Target, a lipoic acid-binding regulatory protein from Thermodesulfobacteriota: MTDSSADNSTGTPCRPEINYPCIWEYRVIGTDRQRLTEIIMSACEPAVPTIRDGNRSSQGRYCSVNATVEVSSEDMRLAIFARISNNPEIKLVI

Starting binder, a 114-residue nanobody: QVQLVESGGGLVQAGGSLRLSCAASGSGVSIGTMGWYRQAPGKQRELVAAIKRNGNTLYADSVKGRFTLSRDNAKNTVYLQMNSLKPEDTAVYYCNVYIGLDYWGQGTQVTVSS

In silico complex, binder last:
Amino acid sequence: MTDSSADNSTGTPCRPEINYPCIWEYRVIGTDRQRLTEIIMSACEPAVPTIRDGNRSSQGRYCSVNATVEVSSEDMRLAIFARISNNPEIKLVI
Amino acid sequence: QVQLVESGGGLVQAGGSLRLSCAASGSGVSIGTMGWYRQAPGKQRELVAAIKRNGNTLYADSVKGRFTLSRDNAKNTVYLQMNSLKPEDTAVYYCNVYIGLDYWGQGTQVTVSS
């Protein structure tokens, strides 16, 4: 479904697309599924993510893991991303 | 409030080269995963290449050895060097920054004529 939004005529609205708290998803790529899970769990503490195997790990040496977690603020969402992405064991978060 | 400014693209003969660039600005872009996706007519958007701040880079199998993605962290800018272009590379190329949320550029057309 395409969202056909007409722009408002007055003022610039603040972030109407994201209302916290909400469930957020991270897709994490690396070489060891168990290590990805451990890193994600640690990055989300004290929140507890739901972790699922990603589809079709490309190139036989990489795997992906999807994690969903409730985030209470934009700061929390960015902090979790940074903790995962800055870990050198993580290939990429996409 | 993330902004992506794409440049490059155009028409090129098979075997030729193009260089795309994308400058990102806004909150969180410095730690983001940056890269390029492409979408050909009638096909789904697919990842071409992505790179994170420390230089870790992932390429689609179809472009390995021909495309090189690099990143200038000081400018939050990524460059996609596309060599040995084939007609199959014809698509709209979209810059992407991922920081827990995807941000997309407007897209730039790359057309490779045989």

Numbering is sequential along each chain. Every structure and outcome here is computed, and no binding has been measured.

The site spans a target helix carrying Leu78, Phe81 and Ala82, the terminal strand from Lys91 to Ile94, and a patch around Ile18 and Trp24. The binder's CDR1 lies against the helix and strand. In CDR2, Lys52 hydrogen-bonds to the target backbone at Ser85, Asn87 and Ile90, while CDR3 reaches from target Phe81 to Trp24. Each design is made from, and compared with, the best one so far, called the working design.

## Design 1: T33I + Y98F

Binder Thr33 in CDR1 hydrogen-bonds to the backbone of target Val93 and contacts Ile94. Binder Tyr98 in CDR3 bonds to the backbone of target Glu25 and rests against Phe81, Val93 and Ile94. Swapping both is predicted to be advantageous, and this becomes the working design.

The binder shifts, and both hydrogen bonds disappear, along with some CDR2 contacts. Ile33 now meets target Phe81, Leu92 and Val93, Phe98 keeps the tyrosine's nonpolar partners, and binder Ile31 gains target Leu78. A better match to this hydrophobic surface probably outweighs the lost bonds.

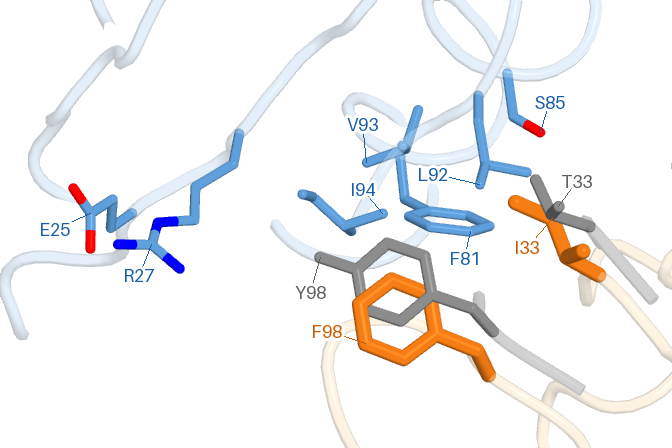
T33I + Y98F near target Phe81, Leu92, Val93 and Ile94, with old side chains gray, new ones orange and target residues blue. Each close-up shows one of several predicted models, with close polar atoms joined by dashes; some don't hold up in repeat predictions, and the text doesn't count them.

## Design 2: G32N + I33L + G100D

Binder Gly32 grazes target Phe81, Ile33 contacts Phe81, Leu92 and Val93, and Gly100 brushes Trp24, Arg77 and Phe81. The combination is predicted to be severely damaging, leaving no reliable binding mode. Polar side chains in place of the glycines may crowd Phe81, although the reshaping of position 33 could also contribute.

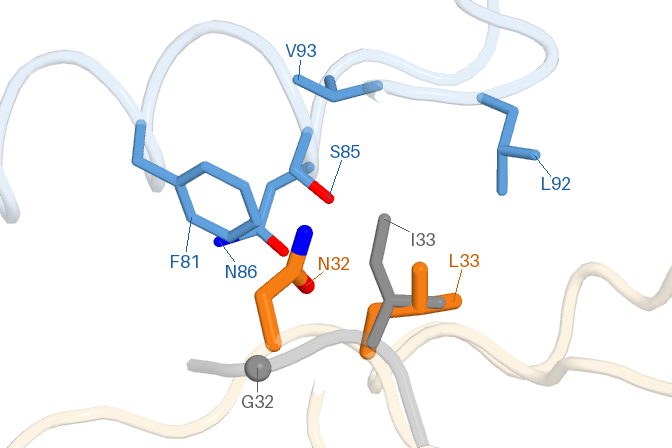
G32N + I33L laid onto the earlier pose, near target Phe81, Leu92 and Val93.

## Design 3: S27F + N56I

Binder Ser27 in CDR1 lightly touches target Glu74 and Leu78, as Asn56 in CDR2 does Pro88 and Ile90. These swaps are predicted to be highly damaging, and the binder cannot be placed with confidence. Both put hydrophobic bulk at the rim, where it may disturb the loops without becoming buried.

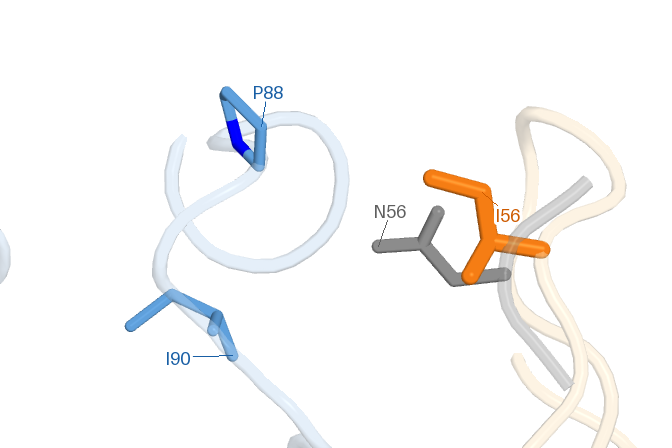
N56I beside target Pro88 and Ile90.

## Design 4: I31V + G100T + D102N

Binder Ile31 covers Leu78, Phe81 and Ala82 on the target helix. Gly100 skims target Trp24, Arg77 and Phe81, and Asp102 has no lasting partner. Together the swaps are predicted to be damaging.

Val31 retains only target Phe81. Thr100 presses against the glycine's neighbors and hydrogen-bonds to target Arg77, while Asn102 bonds to the backbone of target Thr2. However, binder Ile99 loses its backbone bond to Arg77. That loss and the reduced helix coverage may cost more than the new contacts return.

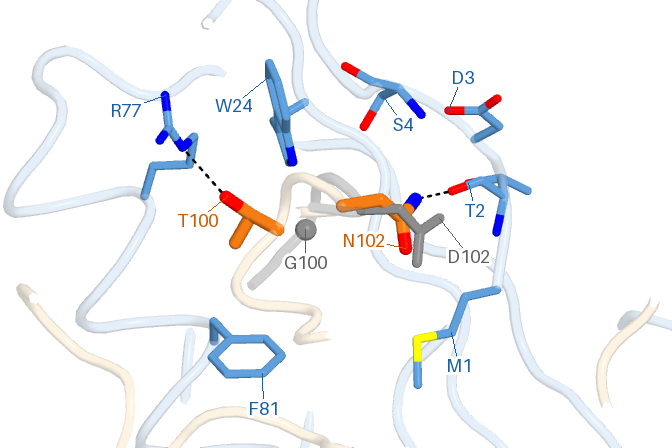
G100T + D102N with target Thr2, Trp24, Arg77 and Phe81.

## Design 5: S27M + Y103H

Binder Ser27 sits at the fringe of target Glu74 and Leu78, and Tyr103 in CDR3 makes no persistent target contact. The pair is predicted to be strongly damaging, with no dependable pose. Such sparse contacts do not explain the result.

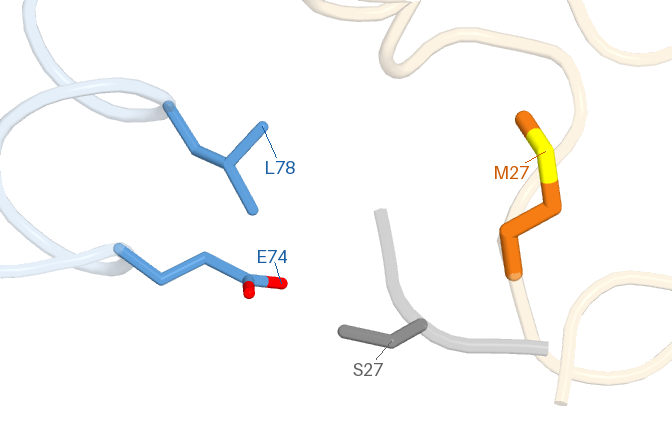
S27M laid onto the earlier pose, near target Glu74 and Leu78.

## Design 6: T57N + Y103N

Binder Thr57 in CDR2 only brushes target Lys91, while Tyr103 lacks a steady partner. Replacing both with asparagine is predicted to be very damaging, and no credible complex emerges. The cause may lie within the nanobody, since threonine favors extended backbones and an aromatic residue can brace the base of CDR3.

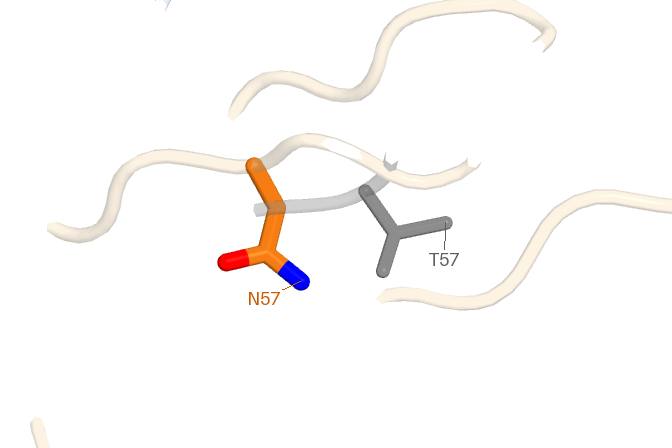
T57N, with no target residue close enough to be drawn.

## Design 7: I31Q + Y103V

Binder Ile31 lies across target Leu78, Phe81 and Ala82, whereas Tyr103 has no stable contact. The outcome is predicted to be severely damaging, with the binder's placement uncertain. Glutamine's amide is probably a poor match for this nonpolar helix face, but its effect cannot be separated from losing the tyrosine.

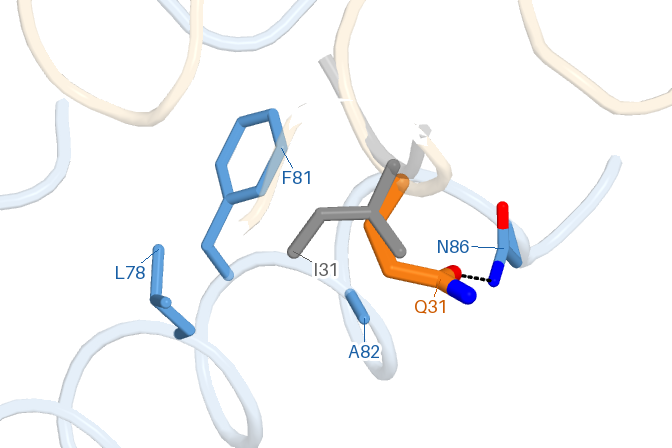
I31Q facing target Leu78, Phe81 and Ala82.

## Design 8: G100T + Y103F

Both swaps fall in CDR3, where Gly100 grazes target Trp24, Arg77 and Phe81 and Tyr103 holds no regular contact. They are predicted to be highly damaging, yielding no trustworthy pose. Design 4 kept a pose with Thr100, so even removing the hydroxyl at 103 may matter, although the backgrounds differ in other ways.

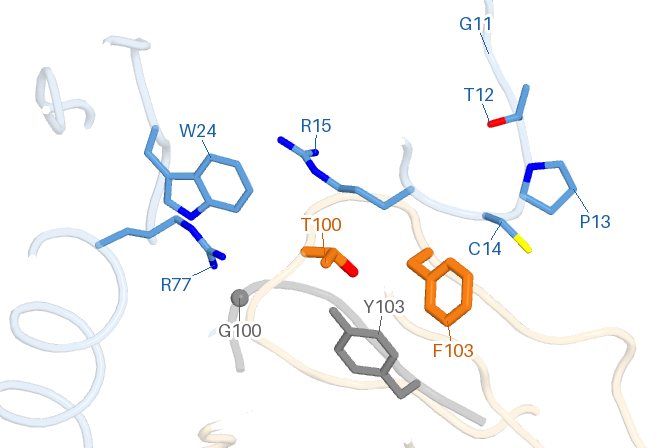
G100T + Y103F near target Arg15, Trp24 and Arg77.

## Design 9: I31N + I33V + K52H

Binder Ile31 and Ile33 share target Phe81 and extend to the neighboring helix and strand residues. Binder Lys52 hydrogen-bonds to the target backbone at Ser85, Asn87 and Ile90. Changing all three is predicted to be strongly damaging, and no convincing binding mode remains. Histidine lacks lysine's reach and steady positive charge, so the backbone anchor probably fails just as CDR1 loses hydrophobic surface.

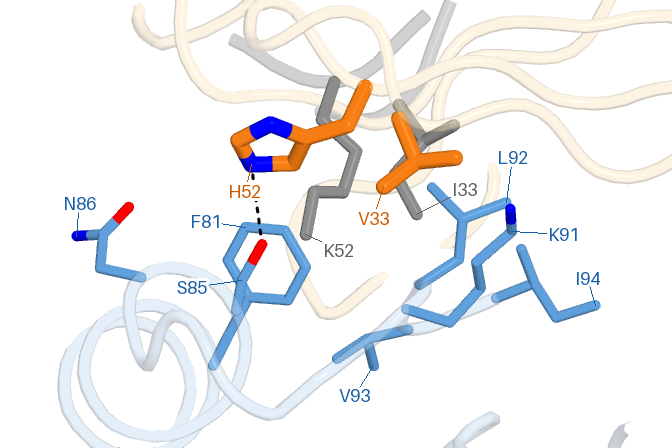
I33V + K52H near target Phe81, Ser85, Lys91 and Leu92.

## Design 10: I31L + R53K

Binder Ile31 spans target Leu78, Phe81 and Ala82, and Arg53 in CDR2 just reaches Asn86. These conservative swaps are predicted to be damaging.

Leu31 keeps only target Ala82, Lys53 remains marginal, and binder Tyr103 picks up target Arg15. Leucine matches isoleucine in size but branches farther from the backbone, suggesting that shape matters on this helix.

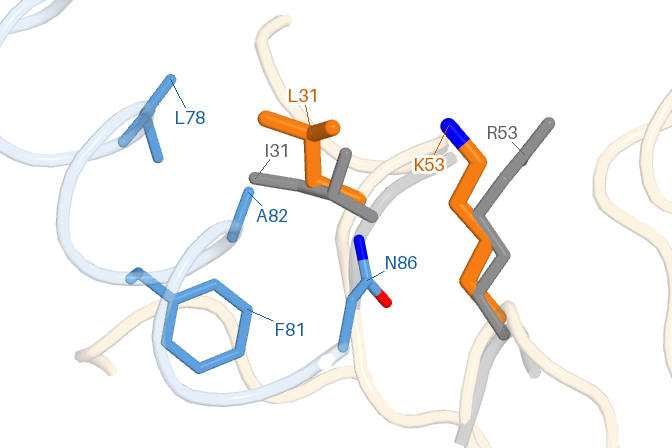
I31L + R53K with target Leu78, Phe81, Ala82 and Asn86.

## Design 11: L58F + L101I + D102N

Binder Leu58 in CDR2 skims target Lys91 and Leu92. In CDR3, Leu101 contacts target Arg15 and Trp24, and Asp102 has no steady partner. The set is predicted to be advantageous and is carried into the working design.

Phe58 settles against target Lys91 and Leu92, and Ile101 meets Pro16, Ile18 and Trp24. Asn102 stays unengaged. Closer nonpolar packing on both flanks is a plausible reason, although no single swap can be credited.

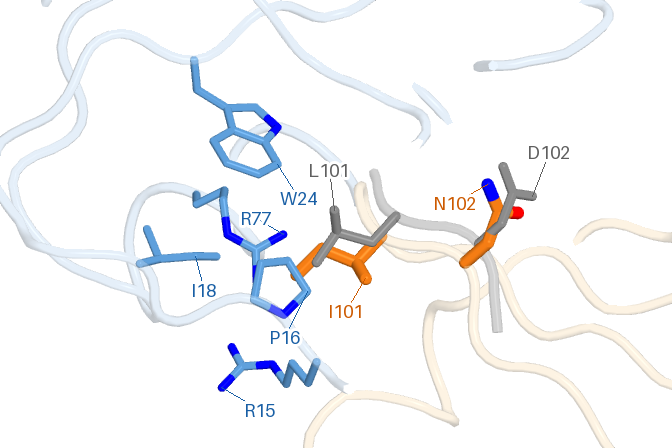
L101I + D102N near target Arg15, Pro16, Ile18 and Trp24.

## Design 12: N56Y + F98I

Binder Asn56 grazes target Pro88, while Phe98 rests on Phe81, Val93 and Ile94. This pairing is predicted to be very damaging and gives no reliable complex. Isoleucine may be too short to bridge helix and strand, and tyrosine may fit the CDR2 turn poorly.

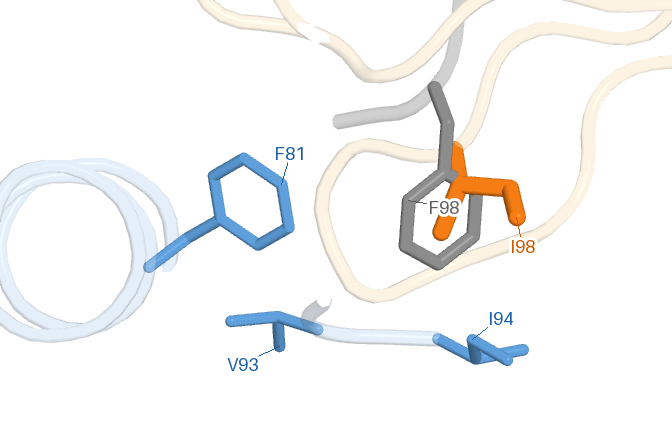
F98I beside target Phe81, Val93 and Ile94.

## Design 13: I31L + N54E + T57P

Binder Ile31 covers target Leu78, Phe81 and Ala82. In CDR2, Asn54 hydrogen-bonds to the backbone of target Asn86, and Thr57 brushes Lys91. The three swaps are predicted to be severely damaging.

The binder moves, leaving Leu31 in faint contact with target Phe81 and Glu54 without a steady partner. A backbone bond from Pro57 to target Lys91 and new packing elsewhere apparently do not compensate. Glutamate cannot donate a hydrogen bond as asparagine can, and leucine again covers the helix poorly.

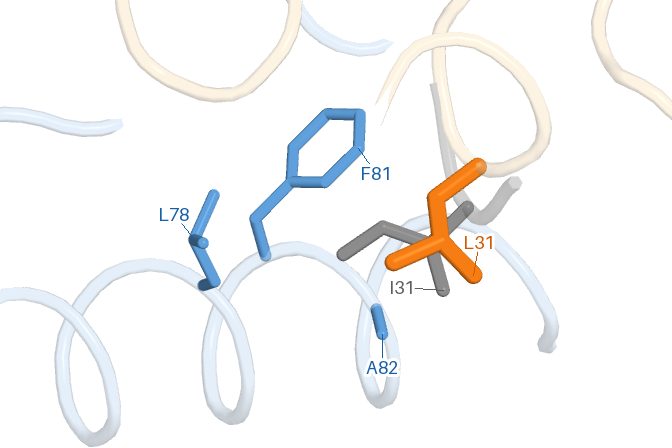
I31L facing target Leu78, Phe81 and Ala82.

## Design 14: G28A + I33V

Binder Gly28 in CDR1 lightly touches target Leu78, and Ile33 contacts Phe81, Leu92 and Val93. The change is predicted to be damaging.

Ala28 gains firmer contact with target Leu78, but Val33 keeps only Leu92, and binder Asn54 loses its bond to target Asn86. Isoleucine's extra carbon probably helps it span helix and strand.

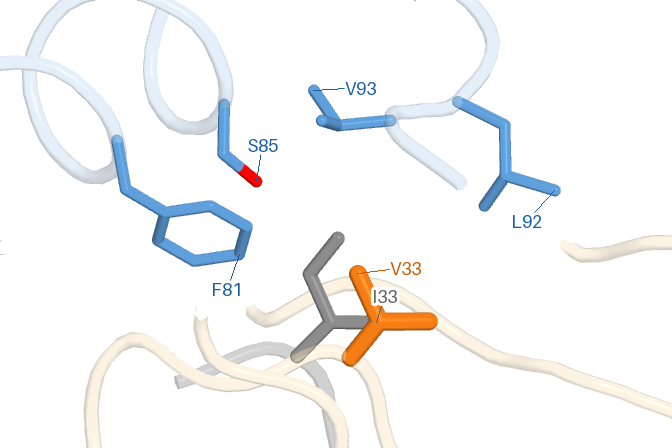
I33V near target Phe81, Leu92 and Val93.

## Design 15: F58L + F98Y

Binder Phe58 leans on target Lys91 and Leu92, and Phe98 on Phe81, Val93 and Ile94. Restoring both starting residues is predicted to be tolerated, with essentially no change, so the working design keeps its phenylalanines.

The pose shifts and Leu58 makes only glancing contact. Tyr98 holds target Phe81 and Ile94 and hydrogen-bonds to the Ile94 backbone, while binder Trp104 reaches target Asp7. Either ring seems workable at 98, and the earlier gains may owe more to the accompanying swaps.

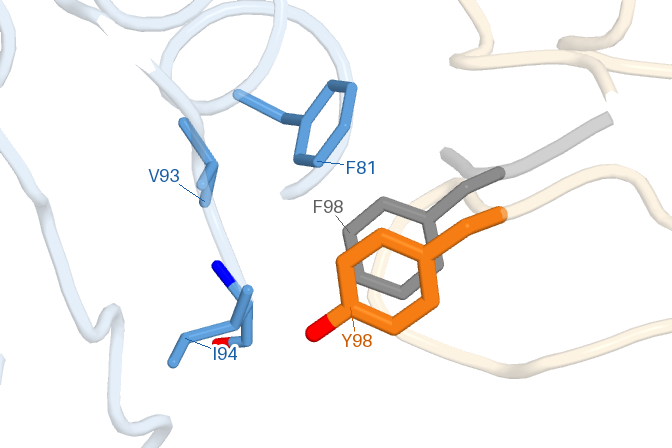
F98Y with target Phe81, Val93 and Ile94.

## Design 16: A50M + R53A

In CDR2, Ala50 only just reaches target Leu92, and Arg53 grazes Asn86. This pair is predicted to be advantageous, and both swaps join the working design.

Met50 makes full contact with target Leu92, Ala53 stays peripheral, and binder Lys52 gives up its bond to target Asn87. The flexible, nonpolar methionine probably fills space that alanine left open, though removing the arginine may also help.

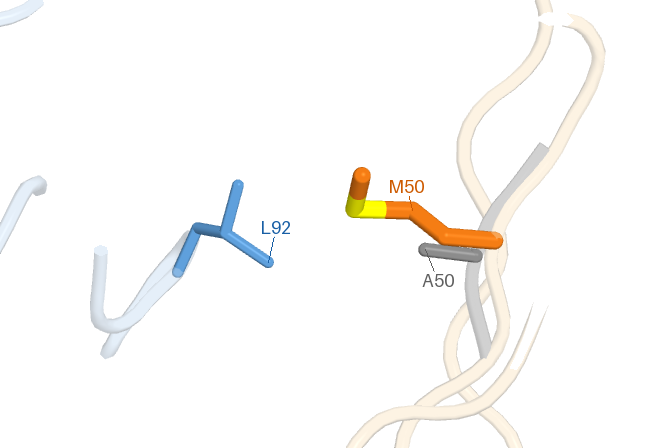
A50M beside target Leu92.

## Design 17: F98L + Y103W

Binder Phe98 contacts target Phe81, Val93 and Ile94, and Tyr103 now lies against Arg15. Exchanging both is predicted to be damaging.

Leu98 retains only target Ile94, and Trp103 finds no steady partner. Binder Ile99 loses target Leu78, although binder Ser27 gains a hydrogen bond to target Glu74. As in design 12, an aliphatic side chain at 98 seems to lack the ring's reach.

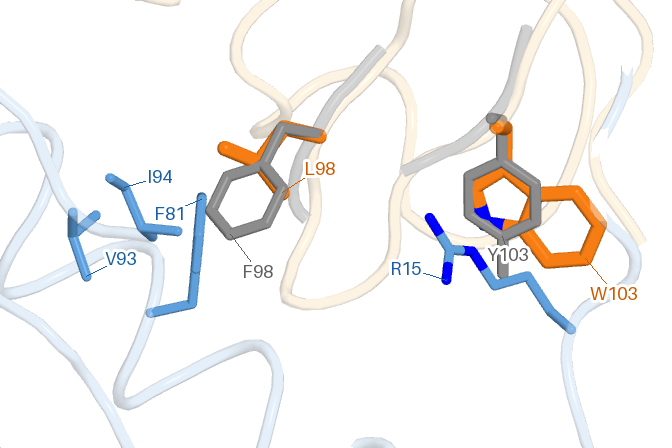
F98L + Y103W with target Arg15, Phe81, Val93 and Ile94.

## Design 18: M50R + I101V

Binder Met50 rests on target Leu92, and Ile101 on Ile18 and Trp24. The swaps are predicted to be damaging.

Arg50 still contacts target Leu92, Val101 trades Ile18 for Pro16, and binder Phe58 loses target Lys91. A charge beside the hydrophobic strand and a shorter side chain at 101 may both contribute.

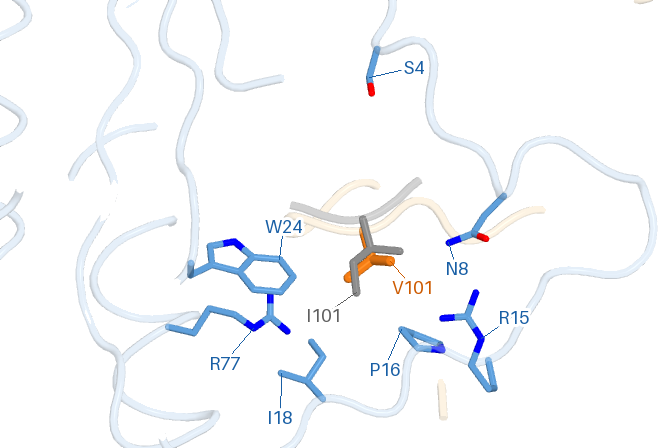
I101V near target Pro16, Ile18 and Trp24.

## The resulting binder

Design 16 is the best overall, combining T33I + A50M + R53A + L58F + Y98F + L101I + D102N. It is predicted to be strongly advantageous over the start, with a confidently modelled interface.

Final sequence: QVQLVESGGGLVQAGGSLRLSCAASGSGVSIGIMGWYRQAPGKQRELVAMIKANGNTFYADSVKGRFTLSRDNAKNTVYLQMNSLKPEDTAVYYCNVFIGINYWGQGTQVTVSS

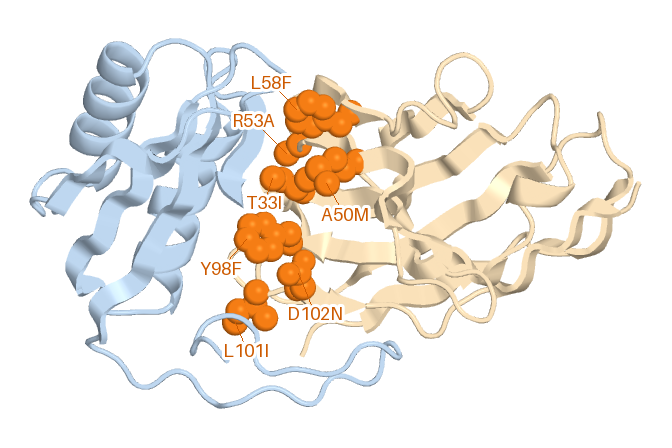
The final complex, with the target pale blue, the binder pale orange and side chains that differ from the start as orange spheres.

The predictions favor a closely fitted hydrophobic surface around target Phe81 and the Leu92 to Ile94 strand. On the binder, this means isoleucine at 31 and 33, a phenylalanine or tyrosine ring at 98, and a long nonpolar residue such as methionine at 50. Phe58 covers the strand's edge, though leucine appears workable. In CDR3, Ile99 contacts target Leu78, Ile101 suits target Ile18 and Trp24, and Tyr103 lies against target Arg15. The favored polar anchors are binder Lys52 and Asn54, which bond to the target backbone at Ser85, Ile90 and Asn86, and the backbone of binder Ile99, which bonds to target Arg77.

The predictions disfavor shortening or reshaping the isoleucines at binder positions 31 and 33, removing the ring at 98, placing a charge at 50, adding bulk at 27 or 56, and replacing Gly100 or Tyr103. Because the swaps came in groups, each warning is an inference. Extra hydrogen bonds appear to be a poor trade when they come with looser packing around target Phe81.